# Engineering a nanobody against an XRE family regulator

A lysine in a loop of the target, an XRE family transcriptional regulator from Butyricimonas, lies where all three CDRs and the framework of a designed nanobody meet. Lysine offers a binding partner a positive tip, a hydrocarbon stem and a backbone able to form hydrogen bonds.

Target sequence: MKTKVQLYTSEKAKQYRLDADMSLRYLGDCLNVSHTFIHDVEDPEKDQAYNLNHINELAKIFKCTLWDFIPEKPL

Starting nanobody: QVQLQESGGGLVQPGGSLRLSCAASGSSISKYIMGWYRQAPGKQREQVATITPRGLTSYADSVKGRFTISRDNAKNTVYLQMNSLKPEDTAVYYCNAYLKLGPDEALESWGQGTQVTVSS

A model of the two together, with the target as the first chain:
Amino acid sequence: MKTKVQLYTSEKAKQYRLDADMSLRYLGDCLNVSHTFIHDVEDPEKDQAYNLNHINELAKIFKCTLWDFIPEKPL
Amino acid sequence: QVQLQESGGGLVQPGGSLRLSCAASGSSISKYIMGWYRQAPGKQREQVATITPRGLTSYADSVKGRFTISRDNAKNTVYLQMNSLKPEDTAVYYCNAYLKLGPDEALESWGQGTQVTVSS
């Protein structure tokens, strides 16, 4: 359901969330979205995906760069 | 509160290497996102590298492939291995400890900095 680039972004964000021991609800609160949205974004079979504003906030939350969520080459 | 002390800076020729250390005290860094930042004269402080509690790393494009951040939680210490140094890497390097506590709350500590000078 997600495109390959959406899957890349979702998998990277999930890796950071799990590394920080954050629940779906906690990350949702940080992004001002529901925990259901986070759950669905992390489900490869759902259509939900992070938008650019979400990616920008993820980089602030995890102290990384926007490029960590975006592949170097098109997929 | 975490207190941070950097060491390992110095003068080095282009193409050379340095290893910076950041010793933490006061609290364990095990849950902190640790980072190295740098500030050159007349410029804003910029993020160089960060490392999460379990070891995910992020690098500025200008240092990717040349610098490596690592952590040793047992020694409460973070390192920055800097290879293939360029004059553009000249700056004061600062260690940072960051812990997100909630949507609007975080703990953050900075070291005093260590000078790195790369001169041809």
């Amino acid at each position: 359901m997600k495109t390959k680039v959406q899957l890349y972004t979702s998998e990277k964000a999930k890796q950071y969330r799990l590394d920080a021991d954050m629940s779906l609800r906690y990350l949702g609160d940080c992004l001002n979205v529901s925990h259901t949205f986070i759950h669905d974004v992390e489900d490869p079979e759902k259509d939900q995906a992070y938008n650019l504003n979400h990616i920008n906030e993820l980089a602030k939350i995890f102290k990384c760069t926007l490029w960590d969520f975006i592949p170097e080459k098109p997929l | 509160q975490v207190q941070l002390q950097e060491s390992g800076g110095g003068l080095v020729q282009p193409g050379g290497s340095l290893r910076l250390s950041c010793a933490a005290s006061g609290s364990s860094i095990s849950k902190y996102i640790m980072g190295w930042y740098r500030q050159a004269p007349g410029k804003q402080r910029e993020q160089v590298a960060t490392i999460t509690p379990r070891g995910l790393t992020s690098y500025a494009d200008s240092v990717k492939g040349r610098f490596t951040i690592s952590r040793d939680n047992a020694k409460n210490t973070v390192y920055l291995q800097m290879n293939s140094l360029k004059p553009e890497d000249t700056a004061v390097y600062y260690c940072n400890a960051y812990l997100k506590l909630g949507p609007d709350e975080a703990l953050e500590s900075w070291g005093q900095g260590t000078q790195v000078t790369v001169s041809s």

Residues are numbered sequentially along each chain, not by an antibody scheme. All structures and changes in binding described here are computed, and none has been checked by experiment.

In the starting model, that lysine, Lys63, touches the binder's Ile33, Thr50 and Tyr98 and forms a salt bridge with Glu108. Its backbone hydrogen-bonds to the binder's Gln47 and Thr50. CDR2 also covers the target helix bearing Gln15, Tyr16 and Asp19, while CDR3 reaches target Met22, Tyr26 and Asp29. Each mutant is compared with the parent sequence, meaning the best design so far.

## 1. Tyr98→Asn

This CDR3 substitution leaves predicted binding about the same. Asparagine lies against target Lys63, as tyrosine does. Elsewhere, binder Lys100 gains contact with target Ile61, and binder Glu108 loses its salt bridge. An aromatic ring seems unnecessary at position 98, but the smaller neutral residue brings no advantage and is not kept.

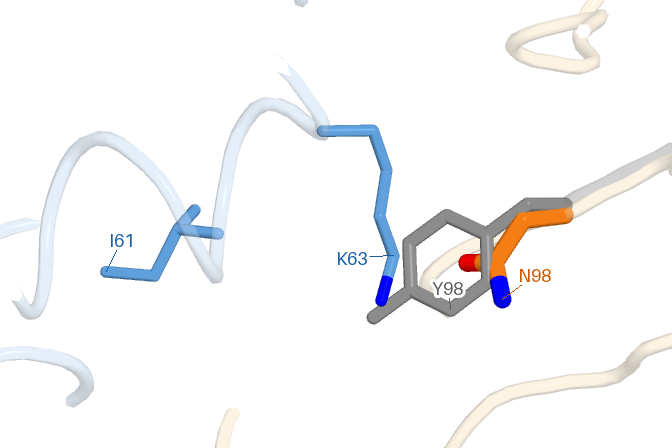
Tyr98→Asn, with the old side chain in gray, the new one in orange, and target Ile61 and Lys63 in blue. Here and below, any dashes link polar atoms that lie close in one sampled model; some don't hold up in repeat predictions, and the text doesn't count them.

## 2. Tyr98→Arg

With arginine at the same position, predicted binding is far weaker. Tyrosine rests against target Lys63, but the mutant cannot be placed reliably, so its contacts are unknown. Repulsion between neighboring positive charges is a plausible cause. Tyr98 stays.

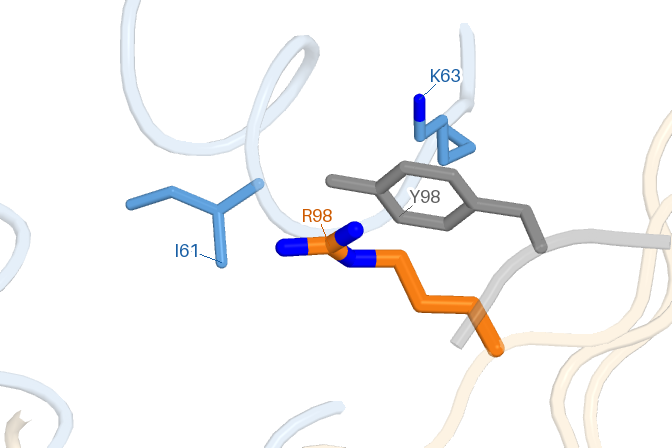
Tyr98→Arg, shown with target Ile61 and Lys63.

## 3. Leu56→Tyr

Tyrosine at this CDR2 position makes a poorer predicted binder. Leucine touches target Gln15, Tyr16 and Asp19. Tyrosine keeps Gln15 and Tyr16 and reaches a hydrogen bond with target Lys12, but leaves Asp19. The new bond may not repay the lost fit against the helix, and the substitution is dropped.

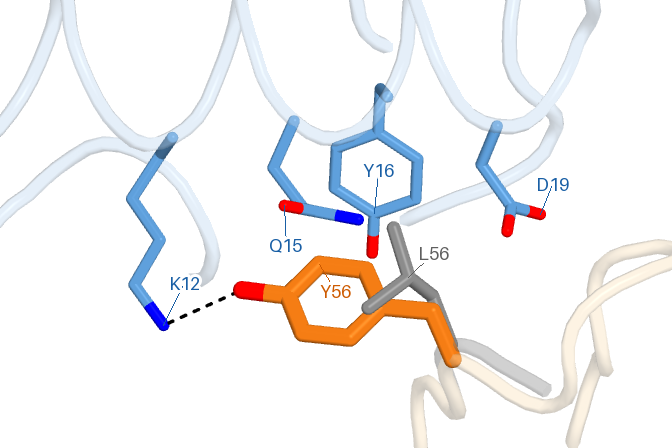
Leu56→Tyr beside target Lys12, Gln15, Tyr16 and Asp19.

## 4. Thr50→Ile

This CDR2 mutant ranks worse. Both side chains touch target Lys63, but isoleucine has no hydroxyl and loses the hydrogen bond to its backbone. The bond between binder Ser58 and the backbone of target Thr65 also disappears. Covering a polar backbone group without giving it a partner is generally costly, which may explain the result. Thr50 is retained.

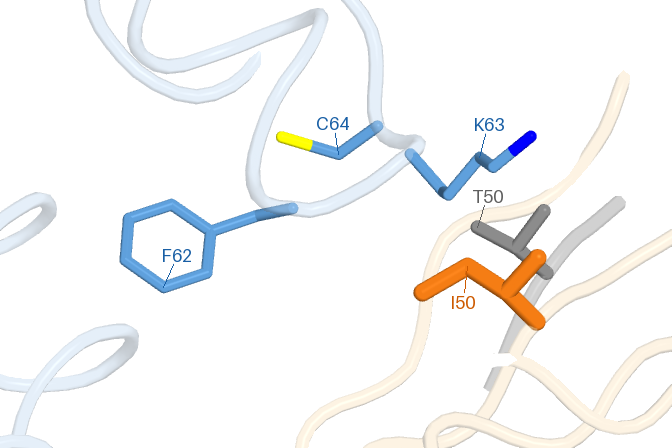
Thr50→Ile with target Phe62, Lys63 and Cys64.

## 5. Arg54→Asn

The calculation treats this CDR2 substitution as roughly neutral. Arginine touches target Asp19 and hydrogen-bonds to it through the binder's backbone. Asparagine preserves both interactions and adds a side-chain bond to Asp19, while binder Lys100 picks up target Ile61. An added hydrogen bond need not help, since it often just replaces one with water. The parent sequence is unchanged.

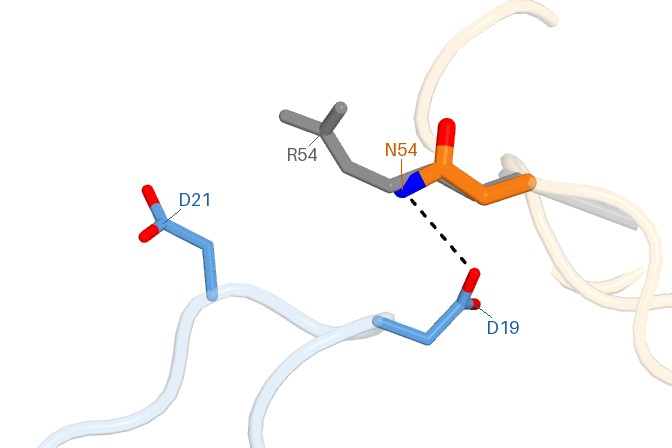
Arg54→Asn near target Asp19 and Asp21.

## 6. Thr50→Asp and Tyr98→Gln

Together, these substitutions are strongly disfavored by the calculation. Both original residues contact target Lys63, and without them no dependable model of the complex emerges. An acid might seem a natural partner for lysine, but Thr50 bonds to the backbone, where a carboxylate may be poorly accommodated. The effects of the two changes cannot be separated, and neither is kept.

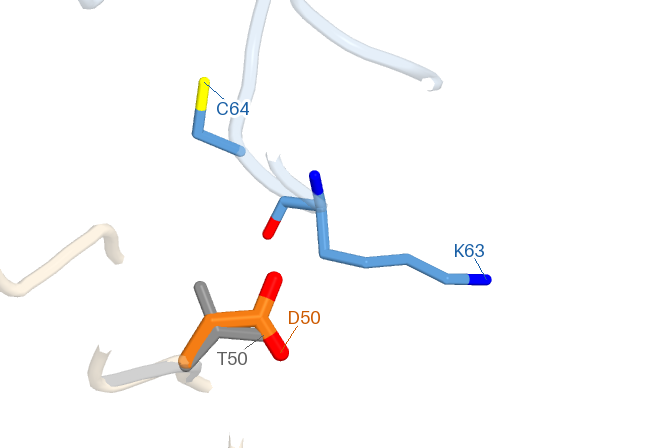
Thr50→Asp with target Lys63 and Cys64, the mutant superimposed on the earlier design's pose.

## 7. Tyr98→Phe and Lys100→Pro

This CDR3 double mutant is predicted to bind better. Phenylalanine preserves the contact with target Lys63. Where Lys100 touches only target Met22, proline also meets Ile61, and its backbone hydrogen-bonds to target Tyr26. Its nonpolar ring plausibly suits this hydrophobic patch and may stiffen the loop, although neither substitution can be credited alone.

CDR2 adjusts too. Thr52 trades its hydrogen bond to target Asp19 for a packing contact, Pro53 meets target Ala20, and the backbone of Arg54 now bonds to the backbone of Asp19. Binder Ser58 loses its bond to target Thr65. Phe98 and Pro100 both enter the parent sequence.

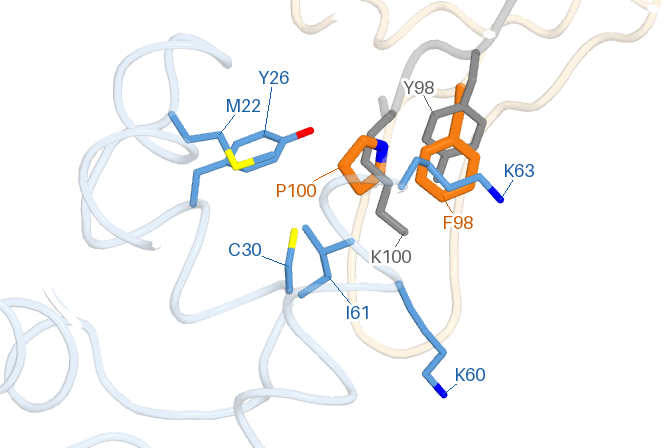
Tyr98→Phe and Lys100→Pro among target Met22, Tyr26, Cys30, Lys60, Ile61 and Lys63.

## 8. Glu108→His

Histidine at this CDR3 position ranks about level with the new parent sequence. Glutamate's salt bridge to target Lys63 is lost, and histidine makes no lasting contact in its place. The bridge therefore seems to contribute little, as is common for ion pairs that compete with water. With nothing gained, Glu108 stays.

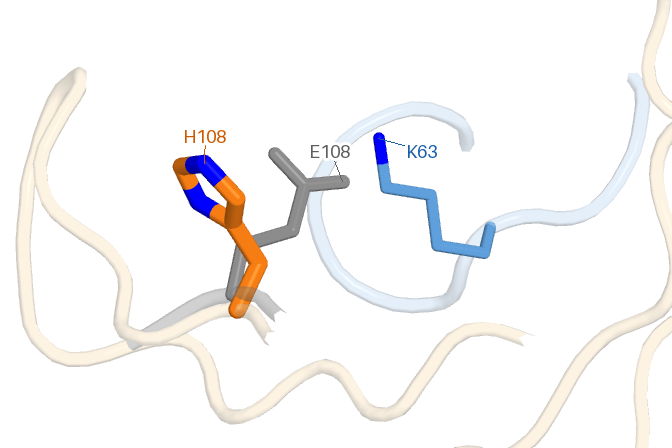
Glu108→His and target Lys63.

## 9. Phe98→Tyr and Leu99→Tyr

Predicted binding is weaker with these two CDR3 tyrosines. Residue 98 still touches target Lys63 and adds a hydrogen bond to the backbone of Ile61. Residue 99 only grazes target Tyr26, before and after. Binder Thr52 loses its packing against target Asp19, and the Glu108 salt bridge goes. The interface may have shifted unfavorably, but either substitution could be responsible, and both are discarded.

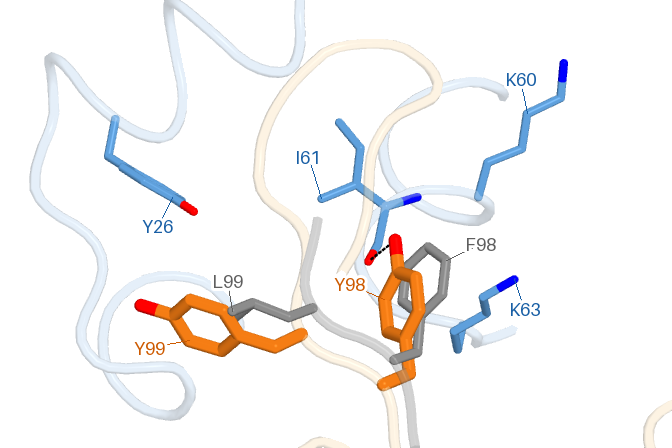
Phe98→Tyr and Leu99→Tyr with target Tyr26, Lys60, Ile61 and Lys63.

## 10. Arg54→Asn

Repeated on the current parent sequence, this substitution ranks worse. Asparagine again touches target Asp19 and bonds to it through both backbone and side chain. This time, however, it gives up the backbone-to-backbone bond that appeared in mutant 7. That loss could explain why a formerly neutral change now has a cost: a substitution's effect depends on its background. Arg54 remains.

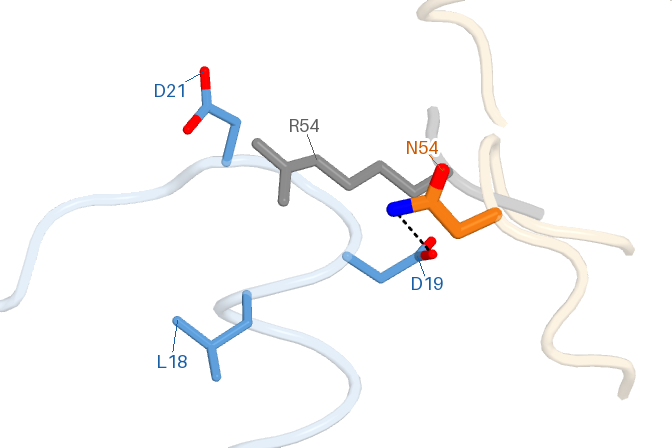
Arg54→Asn alongside target Leu18, Asp19 and Asp21.

## 11. Ser58→Leu and Phe98→Arg

This pair gives a far poorer predicted binder and is not kept. In the parent sequence, Ser58 of CDR2 touches target Cys64 and hydrogen-bonds to Asp68, while Phe98 lies against target Lys63. The mutant has no trustworthy bound arrangement. Leucine cannot make serine's side-chain bond, but mutant 2 suggests that Arg98 alone could account for the decline.

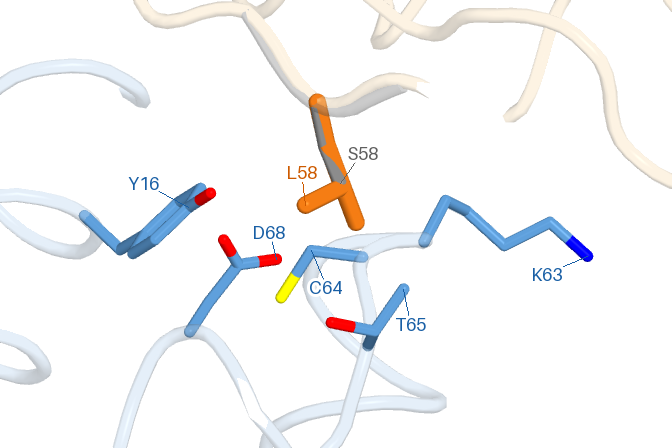
Ser58→Leu with target Tyr16, Lys63, Cys64, Thr65 and Asp68, the mutant overlaid on the earlier design's pose.

## 12. Glu108→Phe

The calculation disfavors phenylalanine here. The salt bridge to target Lys63 disappears, and the ring finds no stable partner on the target. Histidine loses the same bridge without penalty, so the contacts do not explain the difference. An exposed hydrophobic ring or an altered loop shape might. Glu108 is retained.

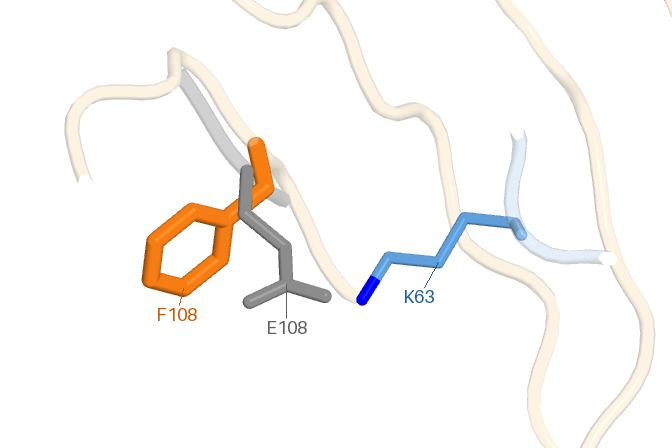
Glu108→Phe and target Lys63.

## 13. Leu99→Arg

This mutant is predicted to bind worse. Leucine merely brushes target Tyr26, and arginine makes no persistent target contact. The larger changes occur elsewhere: binder Thr52 and Arg54 gain polar interactions with target Asp19, including a salt bridge from Arg54. Meanwhile, binder Ile33, Thr52 and Pro53 lose packing against target Lys63, Asp19 and Ala20, respectively. Leu99 may help seat the binder indirectly by shaping CDR3, and it stays.

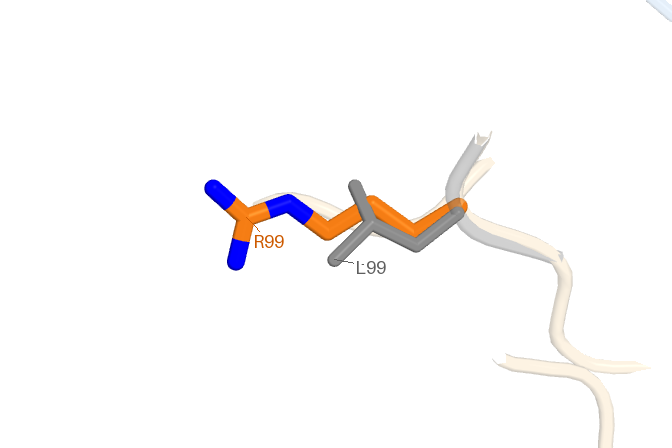
Leu99→Arg, with the old binder superimposed on the new pose and no target residue near enough to draw.

## 14. Pro53→Tyr and Ser58→His

Predicted binding is much weaker after these CDR2 substitutions. Tyrosine keeps proline's contact with target Ala20 and extends to Asp21. Histidine keeps serine's contact with target Cys64 and adds Thr65, but loses the hydrogen bond to Asp68. Binder Pro100 also reaches target Cys30. Wider contact evidently need not mean better fit. Bulk at either position or the lost bond could be responsible, and neither change is carried forward.

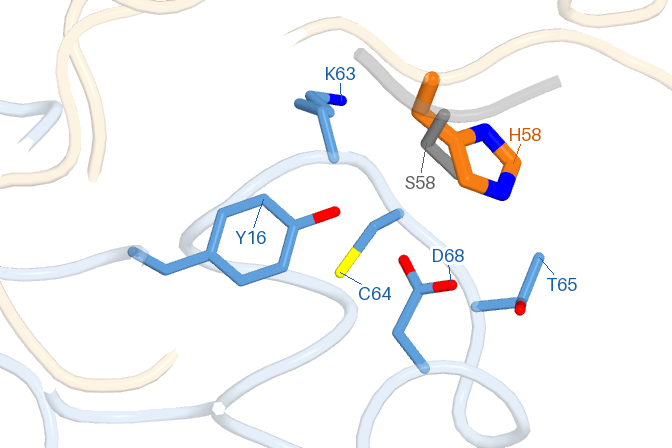
Ser58→His among target Tyr16, Lys63, Cys64, Thr65 and Asp68.

## 15. Phe98→Glu

Glutamate at position 98 ranks far worse. The ring that lies against target Lys63 is removed, and the complex can no longer be modelled with confidence. Because arginine is also strongly disfavored while neutral asparagine is tolerated, simple repulsion is an incomplete explanation. More likely, this position shelters its side chain from water, making either charge costly. Phe98 is kept.

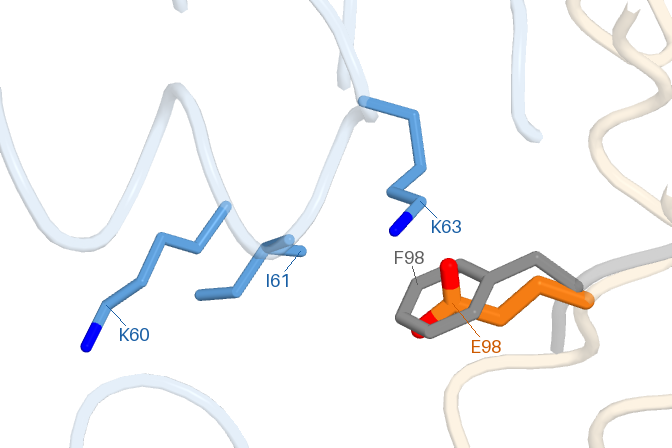
Phe98→Glu with target Lys60, Ile61 and Lys63, the mutant placed on the earlier design's pose.

## 16. Leu56→Arg

With arginine at position 56, predicted binding is stronger. It keeps leucine's contacts with target Gln15, Tyr16 and Asp19, adding a hydrogen bond to Gln15 and a salt bridge to Asp19. Binder Thr52 gains a bond to the Asp19 backbone, while Glu108 loses its bridge. Arginine's flexible stem probably stands in for leucine as its charged tip engages the aspartate that tyrosine leaves in mutant 3. The substitution is adopted.

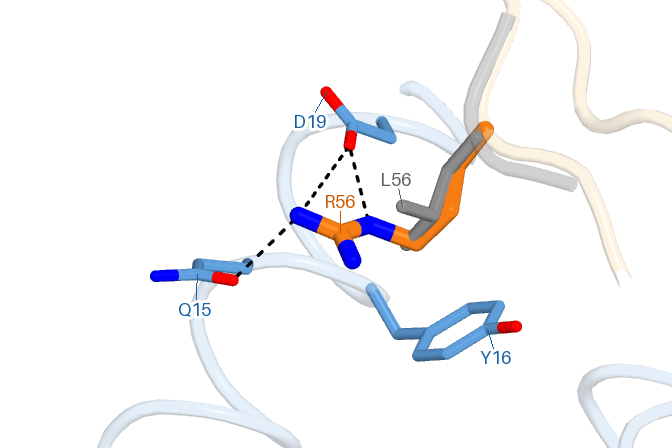
Leu56→Arg against target Gln15, Tyr16 and Asp19.

## The resulting design

Mutant 16 is the best design overall. It carries Leu56→Arg, Tyr98→Phe and Lys100→Pro, is predicted to bind far better than the starting nanobody, and has a confidently modelled interface.

Final sequence: QVQLQESGGGLVQPGGSLRLSCAASGSSISKYIMGWYRQAPGKQREQVATITPRGRTSYADSVKGRFTISRDNAKNTVYLQMNSLKPEDTAVYYCNAFLPLGPDEALESWGQGTQVTVSS

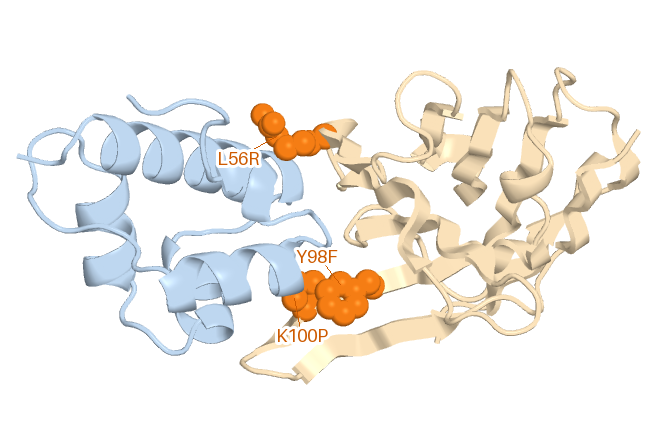
The whole final complex, with the target in pale blue, the binder in pale orange, and side chains that differ from the start as orange spheres.

## What this target wants from a binder

Around target Lys63, the predictions favor neutral packing and backbone hydrogen bonds over charge pairing. Binder Ile33 and Phe98 supply packing, while Gln47 and the small hydroxyl-bearing Thr50 supply the bonds. The Glu108 salt bridge appears dispensable. Binder Ser58 sits against target Cys64, though its bond to Asp68 is absent from the final model.

Along the target's Asp19 helix, the predictions favor a long, positive side chain at binder position 56, supported by Thr52, Pro53 and the backbone of Arg54. At the patch formed by target Met22, Tyr26, Cys30 and Ile61, they favor compact, nonpolar Pro100, introduced together with Phe98. Farther along CDR3, Pro103 touches target Cys30 and Asn32, and Asp104 pairs with target Lys60 while lying near the like-charged Glu57. Neither of these binder positions is tested.

The calculations argue most strongly against either charge at position 98. They also disfavor isoleucine at 50, tyrosine at 56, arginine at 99, phenylalanine at 108 and, once Phe98 and Pro100 are present, asparagine at 54. Aspartate at 50 and bulky residues at 53 or 58 deserve caution, although the evidence against them comes only from double mutants.